Interviewer: A leucine on a strand near the C-terminus sits at the heart of this site on co-chaperonin GroES from Pseudomonas putida.

The target sequence is: MKLRPLHDRVVIRRSEEESKTAGGIVLPGSAAEKPNRGEVVAVGTGRILENGEVRALAVKVGDKVVFGPYSGSNTVKVDGEDLLVMAENEILAVIEG

The starting minibinder, 88 residues long, is: SLYMRELRAILELLQFILPLMDKMEKEGASKDDRKLLKSAFKTLQRKVALLVEDYPKNKKAKQAKKLAKRGDKKAAKKIMKLILKMMQ

Folding the sequences together gives this model.
Amino acid sequence: MKLRPLHDRVVIRRSEEESKTAGGIVLPGSAAEKPNRGEVVAVGTGRILENGEVRALAVKVGDKVVFGPYSGSNTVKVDGEDLLVMAENEILAVIEG
Amino acid sequence: SLYMRELRAILELLQFILPLMDKMEKEGASKDDRKLLKSAFKTLQRKVALLVEDYPKNKKAKQAKKLAKRGDKKAAKKIMKLILKMMQ
């Protein structure tokens, strides 16, 4: 089962390396309990502009991204995995290797 | 409105960029910090370019686009002032 985001929405798998203690305890030296980072696992067909045209999204499946602080609240559980759904414009940066 | 959503997204990005630059100045810049900042400025350039494309008569948006190419803290602060004025 997989999510198919509509229009300007993207599906992100949040990074697994933060705040994974059993009690939810934030470890010393951590910036926050959950970083605003993840990998794009699905993208919508494009952003619908005010004139009705569709503009392709700037991110693609496989991109590693940083997203805004309030974007982590749209969690959907799929096959026991928590995924995030957000608008493309909530993405702050693509992490390039 | 779509206009206001785009302005808020740019503002949020600047609120990410400026503290990151402050951190790098105070604590030293890792290779990862520099790559992240470079990517954040590329995102900013894209967002302001799209803002100009969508609102071509907006002079403040055109000014923000020119400033975004500089990639420095002073330019980022000036862009933030322009965005806030556009939101009023």

How do they meet?

Designer: Every structure and effect on binding here is computed rather than measured. That leucine, target L92, touches L13 and F16 on binder helix 1 and T43 on helix 2. Elsewhere, acidic binder residues pair with target R47 and R55.

Interviewer: What does S39A do in helix 2?

Designer: It outperforms the start in silico by a wide margin and becomes the reference, the design that further edits build on. Serine hydrogen-bonds to the backbone of target V94, whereas alanine only grazes A93 and V94. Alanine's preference for helices may contribute, but the contacts don't explain so large a gain.

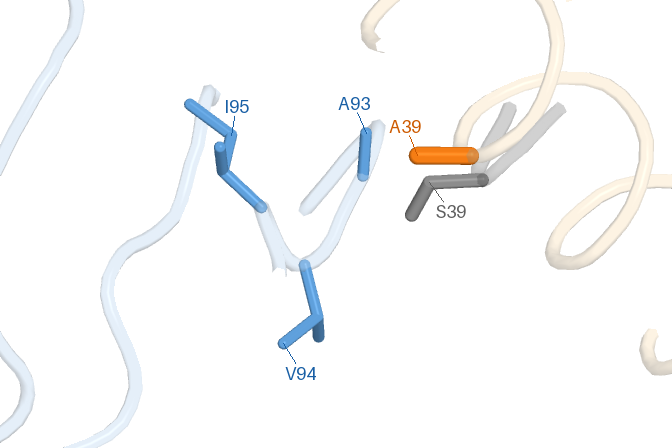
S39A beside target A93, V94 and I95, with the old side chain gray, the new one orange and target residues blue. Only one of the repeated predictions is pictured each time, with dashes for its possible hydrogen bonds; a bond that most other predictions lack is treated as absent in the text.

Interviewer: And K47M, further along that helix?

Designer: It is predicted to be very damaging, so lysine stays. Binder K47 hydrogen-bonds to the backbone of target N89, and with methionine the binder has no reliable placement. I infer that the amino group matters, since methionine's side chain cannot donate that bond.

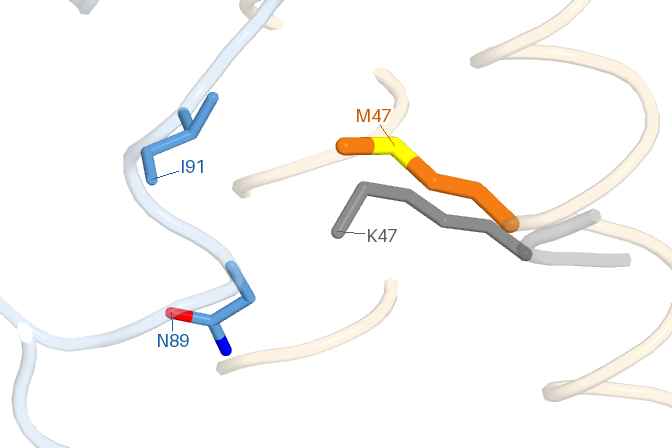
K47M with target N89 and I91.

Interviewer: What about E12A in helix 1?

Designer: It is predicted to be tolerated, without a gain, and the reference stands. Glutamate only brushes target G68, P69 and L92, and alanine still brushes L92, so there seems little to lose.

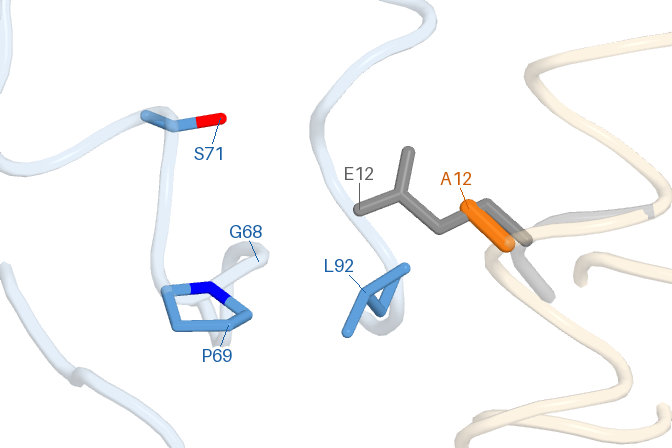
E12A with target G68, P69, S71 and L92.

Interviewer: How does D32F fare in helix 2?

Designer: Predicted binding is about the same, and the edit isn't kept. Aspartate has no lasting target contact, while phenylalanine rests against target R37 and I95. Extra contact at this edge apparently adds little.

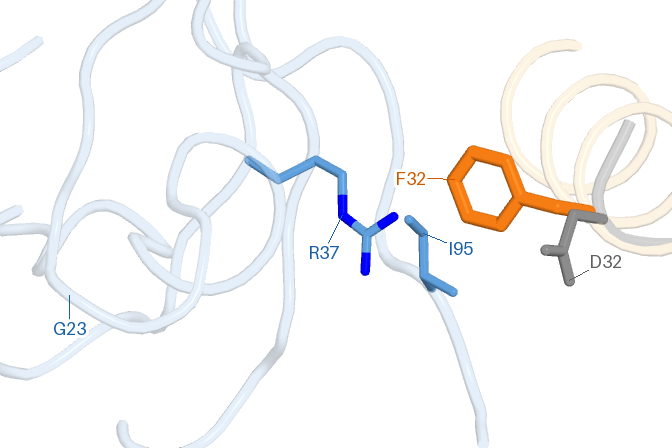
D32F with target G23, R37 and I95.

Interviewer: What happens with A39L and A40L together?

Designer: That variant is far less likely to bind, by the model, and both alanines stay. Binder A39 lightly touches target A93 and V94, and A40 does the same with L92 and A93. With the leucines, no dependable complex emerges. The pair may crowd helix 2 against the strand, but this trial can't blame either edit alone.

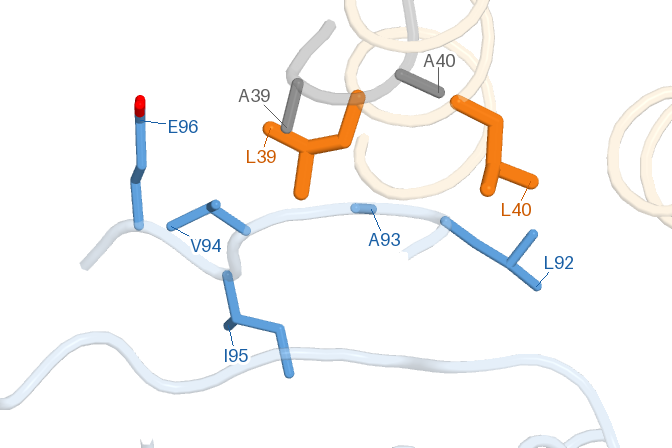
A39L and A40L with target L92 through E96.

Interviewer: And E12F?

Designer: It underperforms the reference in silico and is dropped. The ring skims target L92 and loses glutamate's faint contacts with G68 and P69. Alanine loses those too without penalty, and salt bridges appear elsewhere, so the contacts don't account for the decline.

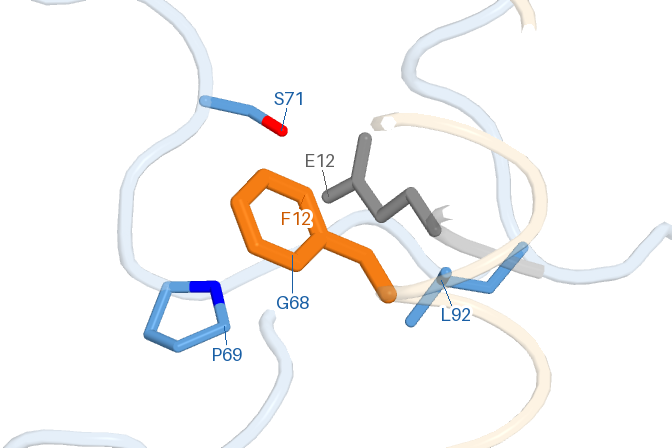
E12F with target G68, P69, S71 and L92.

Interviewer: What does the pair E12P and L13Q do?

Designer: Together they perform on a par with the reference in silico, and neither is carried forward. Of glutamate's light contacts, proline retains only target L92. Glutamine lies against L92 as leucine does and adds a hydrogen bond to its backbone. Proline's strain on the helix might offset that bond, though other contacts shift too.

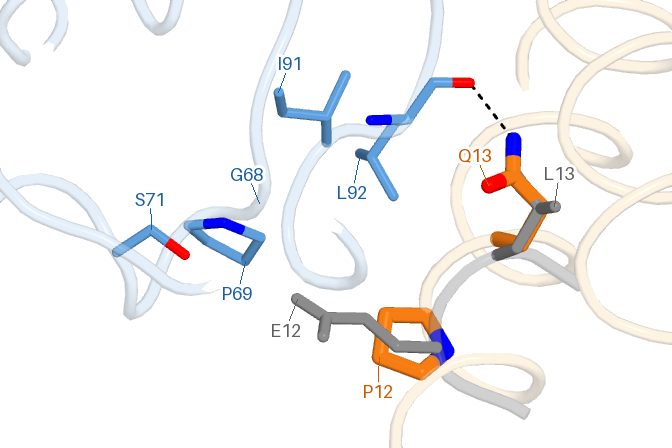
E12P and L13Q with target G68, P69, S71, I91 and L92.

Interviewer: How about L2Q with L13N, both in helix 1?

Designer: This is a better predicted binder, and it becomes the reference. Binder L2 rests on target L49 and E50, while Q2 meets R47 and E50 and hydrogen-bonds to the E50 backbone. Binder N13 keeps leucine's contact with target L92 and bonds to its backbone as well. Meanwhile binder T43 loses its bond to that backbone, and K47 gains one to the backbone of target I91. Amides plausibly suit these accessible backbone groups, but neither edit can take sole credit.

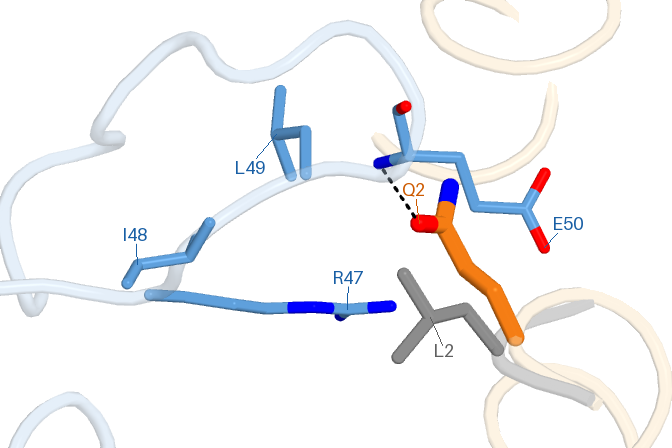
L2Q with target R47, I48, L49 and E50.

Interviewer: What does reversing a charge with R5E do?

Designer: It is expected to help, and it joins the reference. Arginine at this helix 1 position hardly reaches target N89, whereas glutamate forms a salt bridge with target R47. Binder E6 gives up its own bridge to that arginine, so the benefit may reflect a better-placed partner or less positive charge near a basic patch.

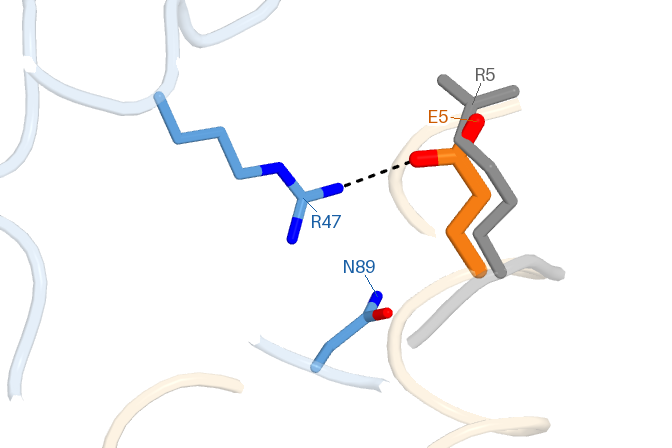
R5E with target R47 and N89.

Interviewer: And A9E combined with E53A?

Designer: The combination is expected to hurt, so the reference is unchanged. In helix 1, E9 keeps alanine's contact with target N89, hydrogen-bonds to it and pairs with target R47. In helix 2, A53 loses the salt bridge to target R55. That loss, or crowding of acids around R47, could outweigh the new bonds, but the trial doesn't separate them.

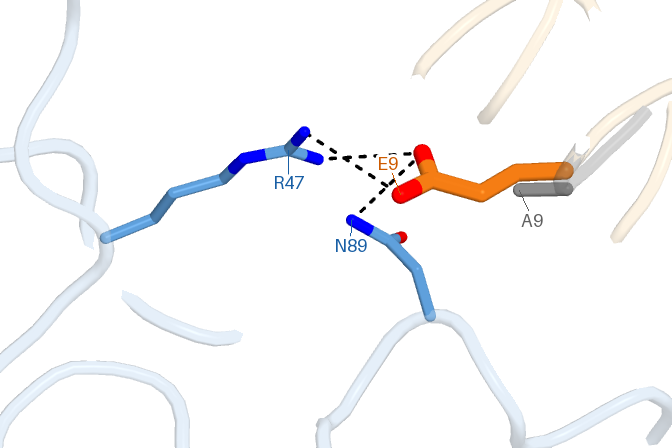
A9E with target R47 and N89.

Interviewer: What about L36M in helix 2?

Designer: It is neutral in silico and isn't adopted. Leucine sits against target I95, and methionine reaches V66 as well. Binder D32 gains a salt bridge to target R37 while E53 loses its bridge to target R55, so the changes may balance.

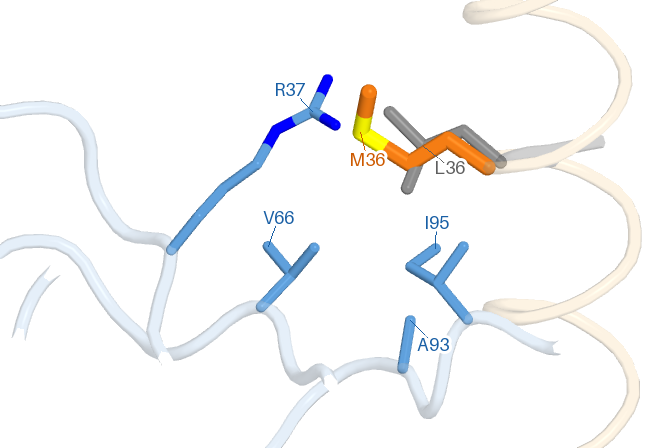
L36M with target R37, V66, A93 and I95.

Interviewer: How does T43V compare?

Designer: It is about as likely to bind, by the model, and threonine stays. Threonine contacts target L92, and the similarly shaped valine contacts L92 and A93. The hydroxyl makes no bond to the target in this reference, which may be why it is dispensable.

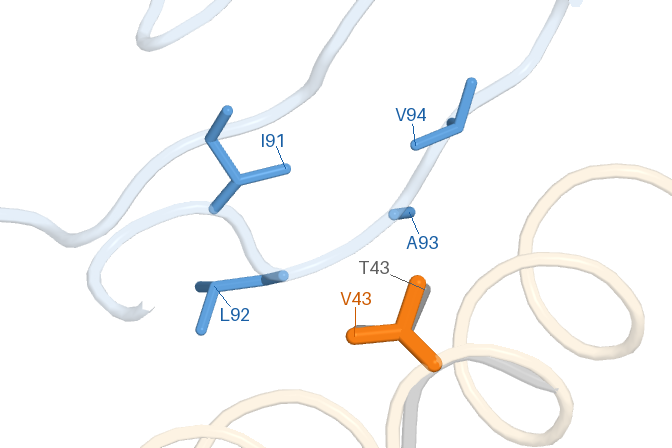
T43V with target I91, L92, A93 and V94.

Interviewer: And the charge reversal E12K?

Designer: It is predicted to be tolerated but no better, so it is left out. Glutamate leans on target L92, while lysine makes a salt bridge with target E90. Binder K42 also loses its bridge to target E96, perhaps cancelling any benefit.

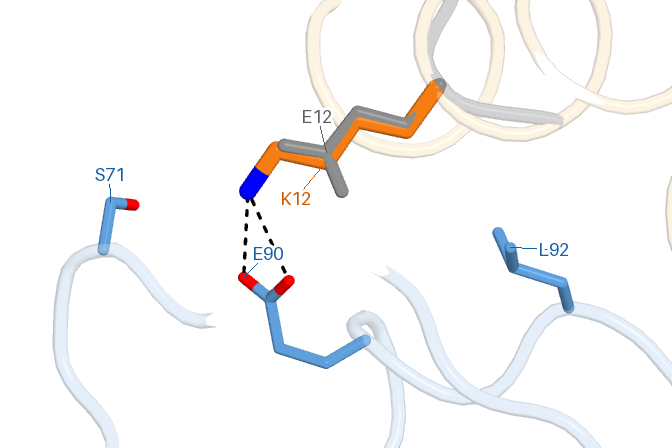
E12K with target S71, E90 and L92.

Interviewer: What does A39F do?

Designer: It is expected neither to help nor to hurt, and alanine remains. Alanine's slight contacts with target L92, A93 and V94 give way to a ring lying along V94, I95 and E96. So position 39 can take bulk, which suggests that the double leucine's trouble involves position 40 or leucine's particular shape.

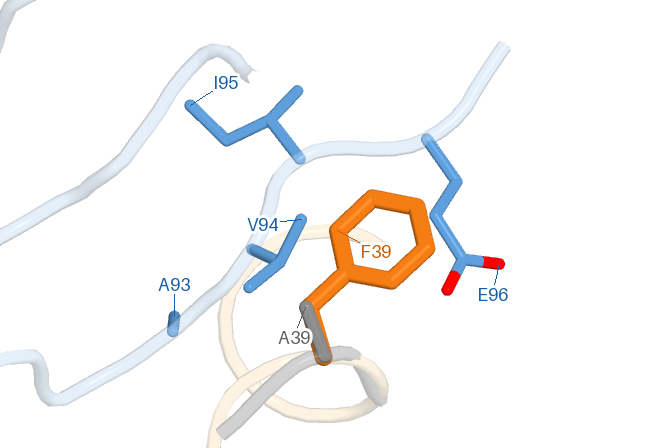
A39F with target A93, V94, I95 and E96.

Interviewer: How about L50Y in helix 2?

Designer: The result is a comparable predicted binder, and the reference holds. Both side chains lie against target R55, so the ring seems to offer that arginine nothing more useful than leucine does.

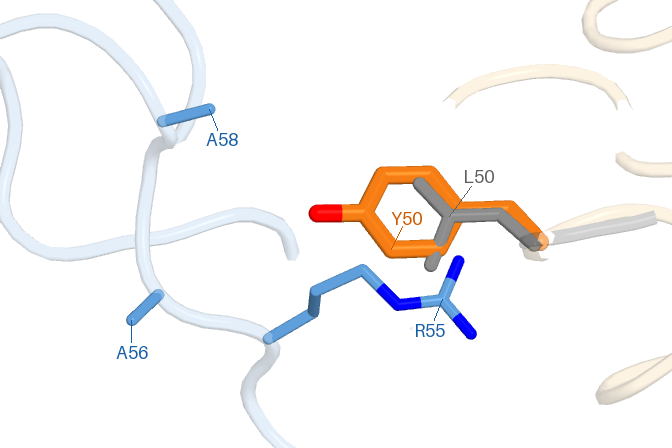
L50Y with target R55, A56 and A58.

Interviewer: And K47I?

Designer: It underperforms severely in silico, and lysine is retained. Binder K47 nestles against target N89 and hydrogen-bonds to the backbones of N89 and I91. With isoleucine, the model cannot settle on a bound arrangement. As with methionine, the likely cause is losing a donor for those backbone carbonyls.

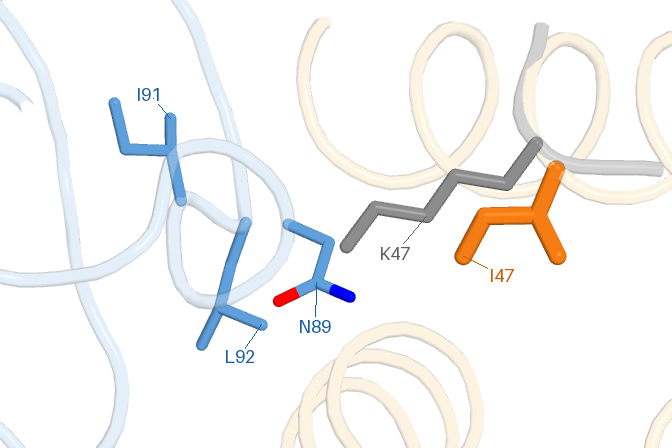
K47I, laid onto the reference's pose, with target N89, I91 and L92.

Interviewer: Which design comes out best overall?

Designer: The one carrying L2Q, R5E, L13N and S39A. It is a far better predicted binder than the start, and its interface is modelled with confidence.

Its sequence is: SQYMEELRAILENLQFILPLMDKMEKEGASKDDRKLLKAAFKTLQRKVALLVEDYPKNKKAKQAKKLAKRGDKKAAKKIMKLILKMMQ

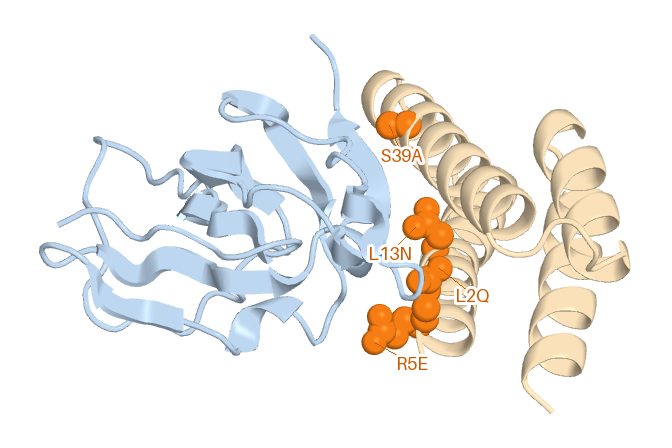
The whole final complex, with the target pale blue, the binder pale orange and side chains that differ from the start as orange spheres.

Interviewer: So what does this target want from a binder?

Designer: The predictions favor side chains that hydrogen-bond to its backbone. The clearest case is lysine at binder position 47, facing target N89 and I91. Amides at positions 2 and 13, favored as a pair, reach the backbones of target E50 and L92. Glutamate is preferred over arginine at position 5, opposite target R47, and alanine over serine at 39, where phenylalanine also fits.

Around these, the model places binder F16 on target V66 and L92, L36 on target I95, and L50 on target R55. Binder E53 and D54 also pair with that arginine, while K42 and R46 pair with target E96 and E88, though no trial isolates those bridges.

The predictions disfavor hydrophobic replacements for binder K47, leucines at 39 and 40 together, phenylalanine at 12, and A9E combined with E53A. Added packing at 32, 36, 39 or 43 brings no predicted gain, so more contact alone is a poor guide here.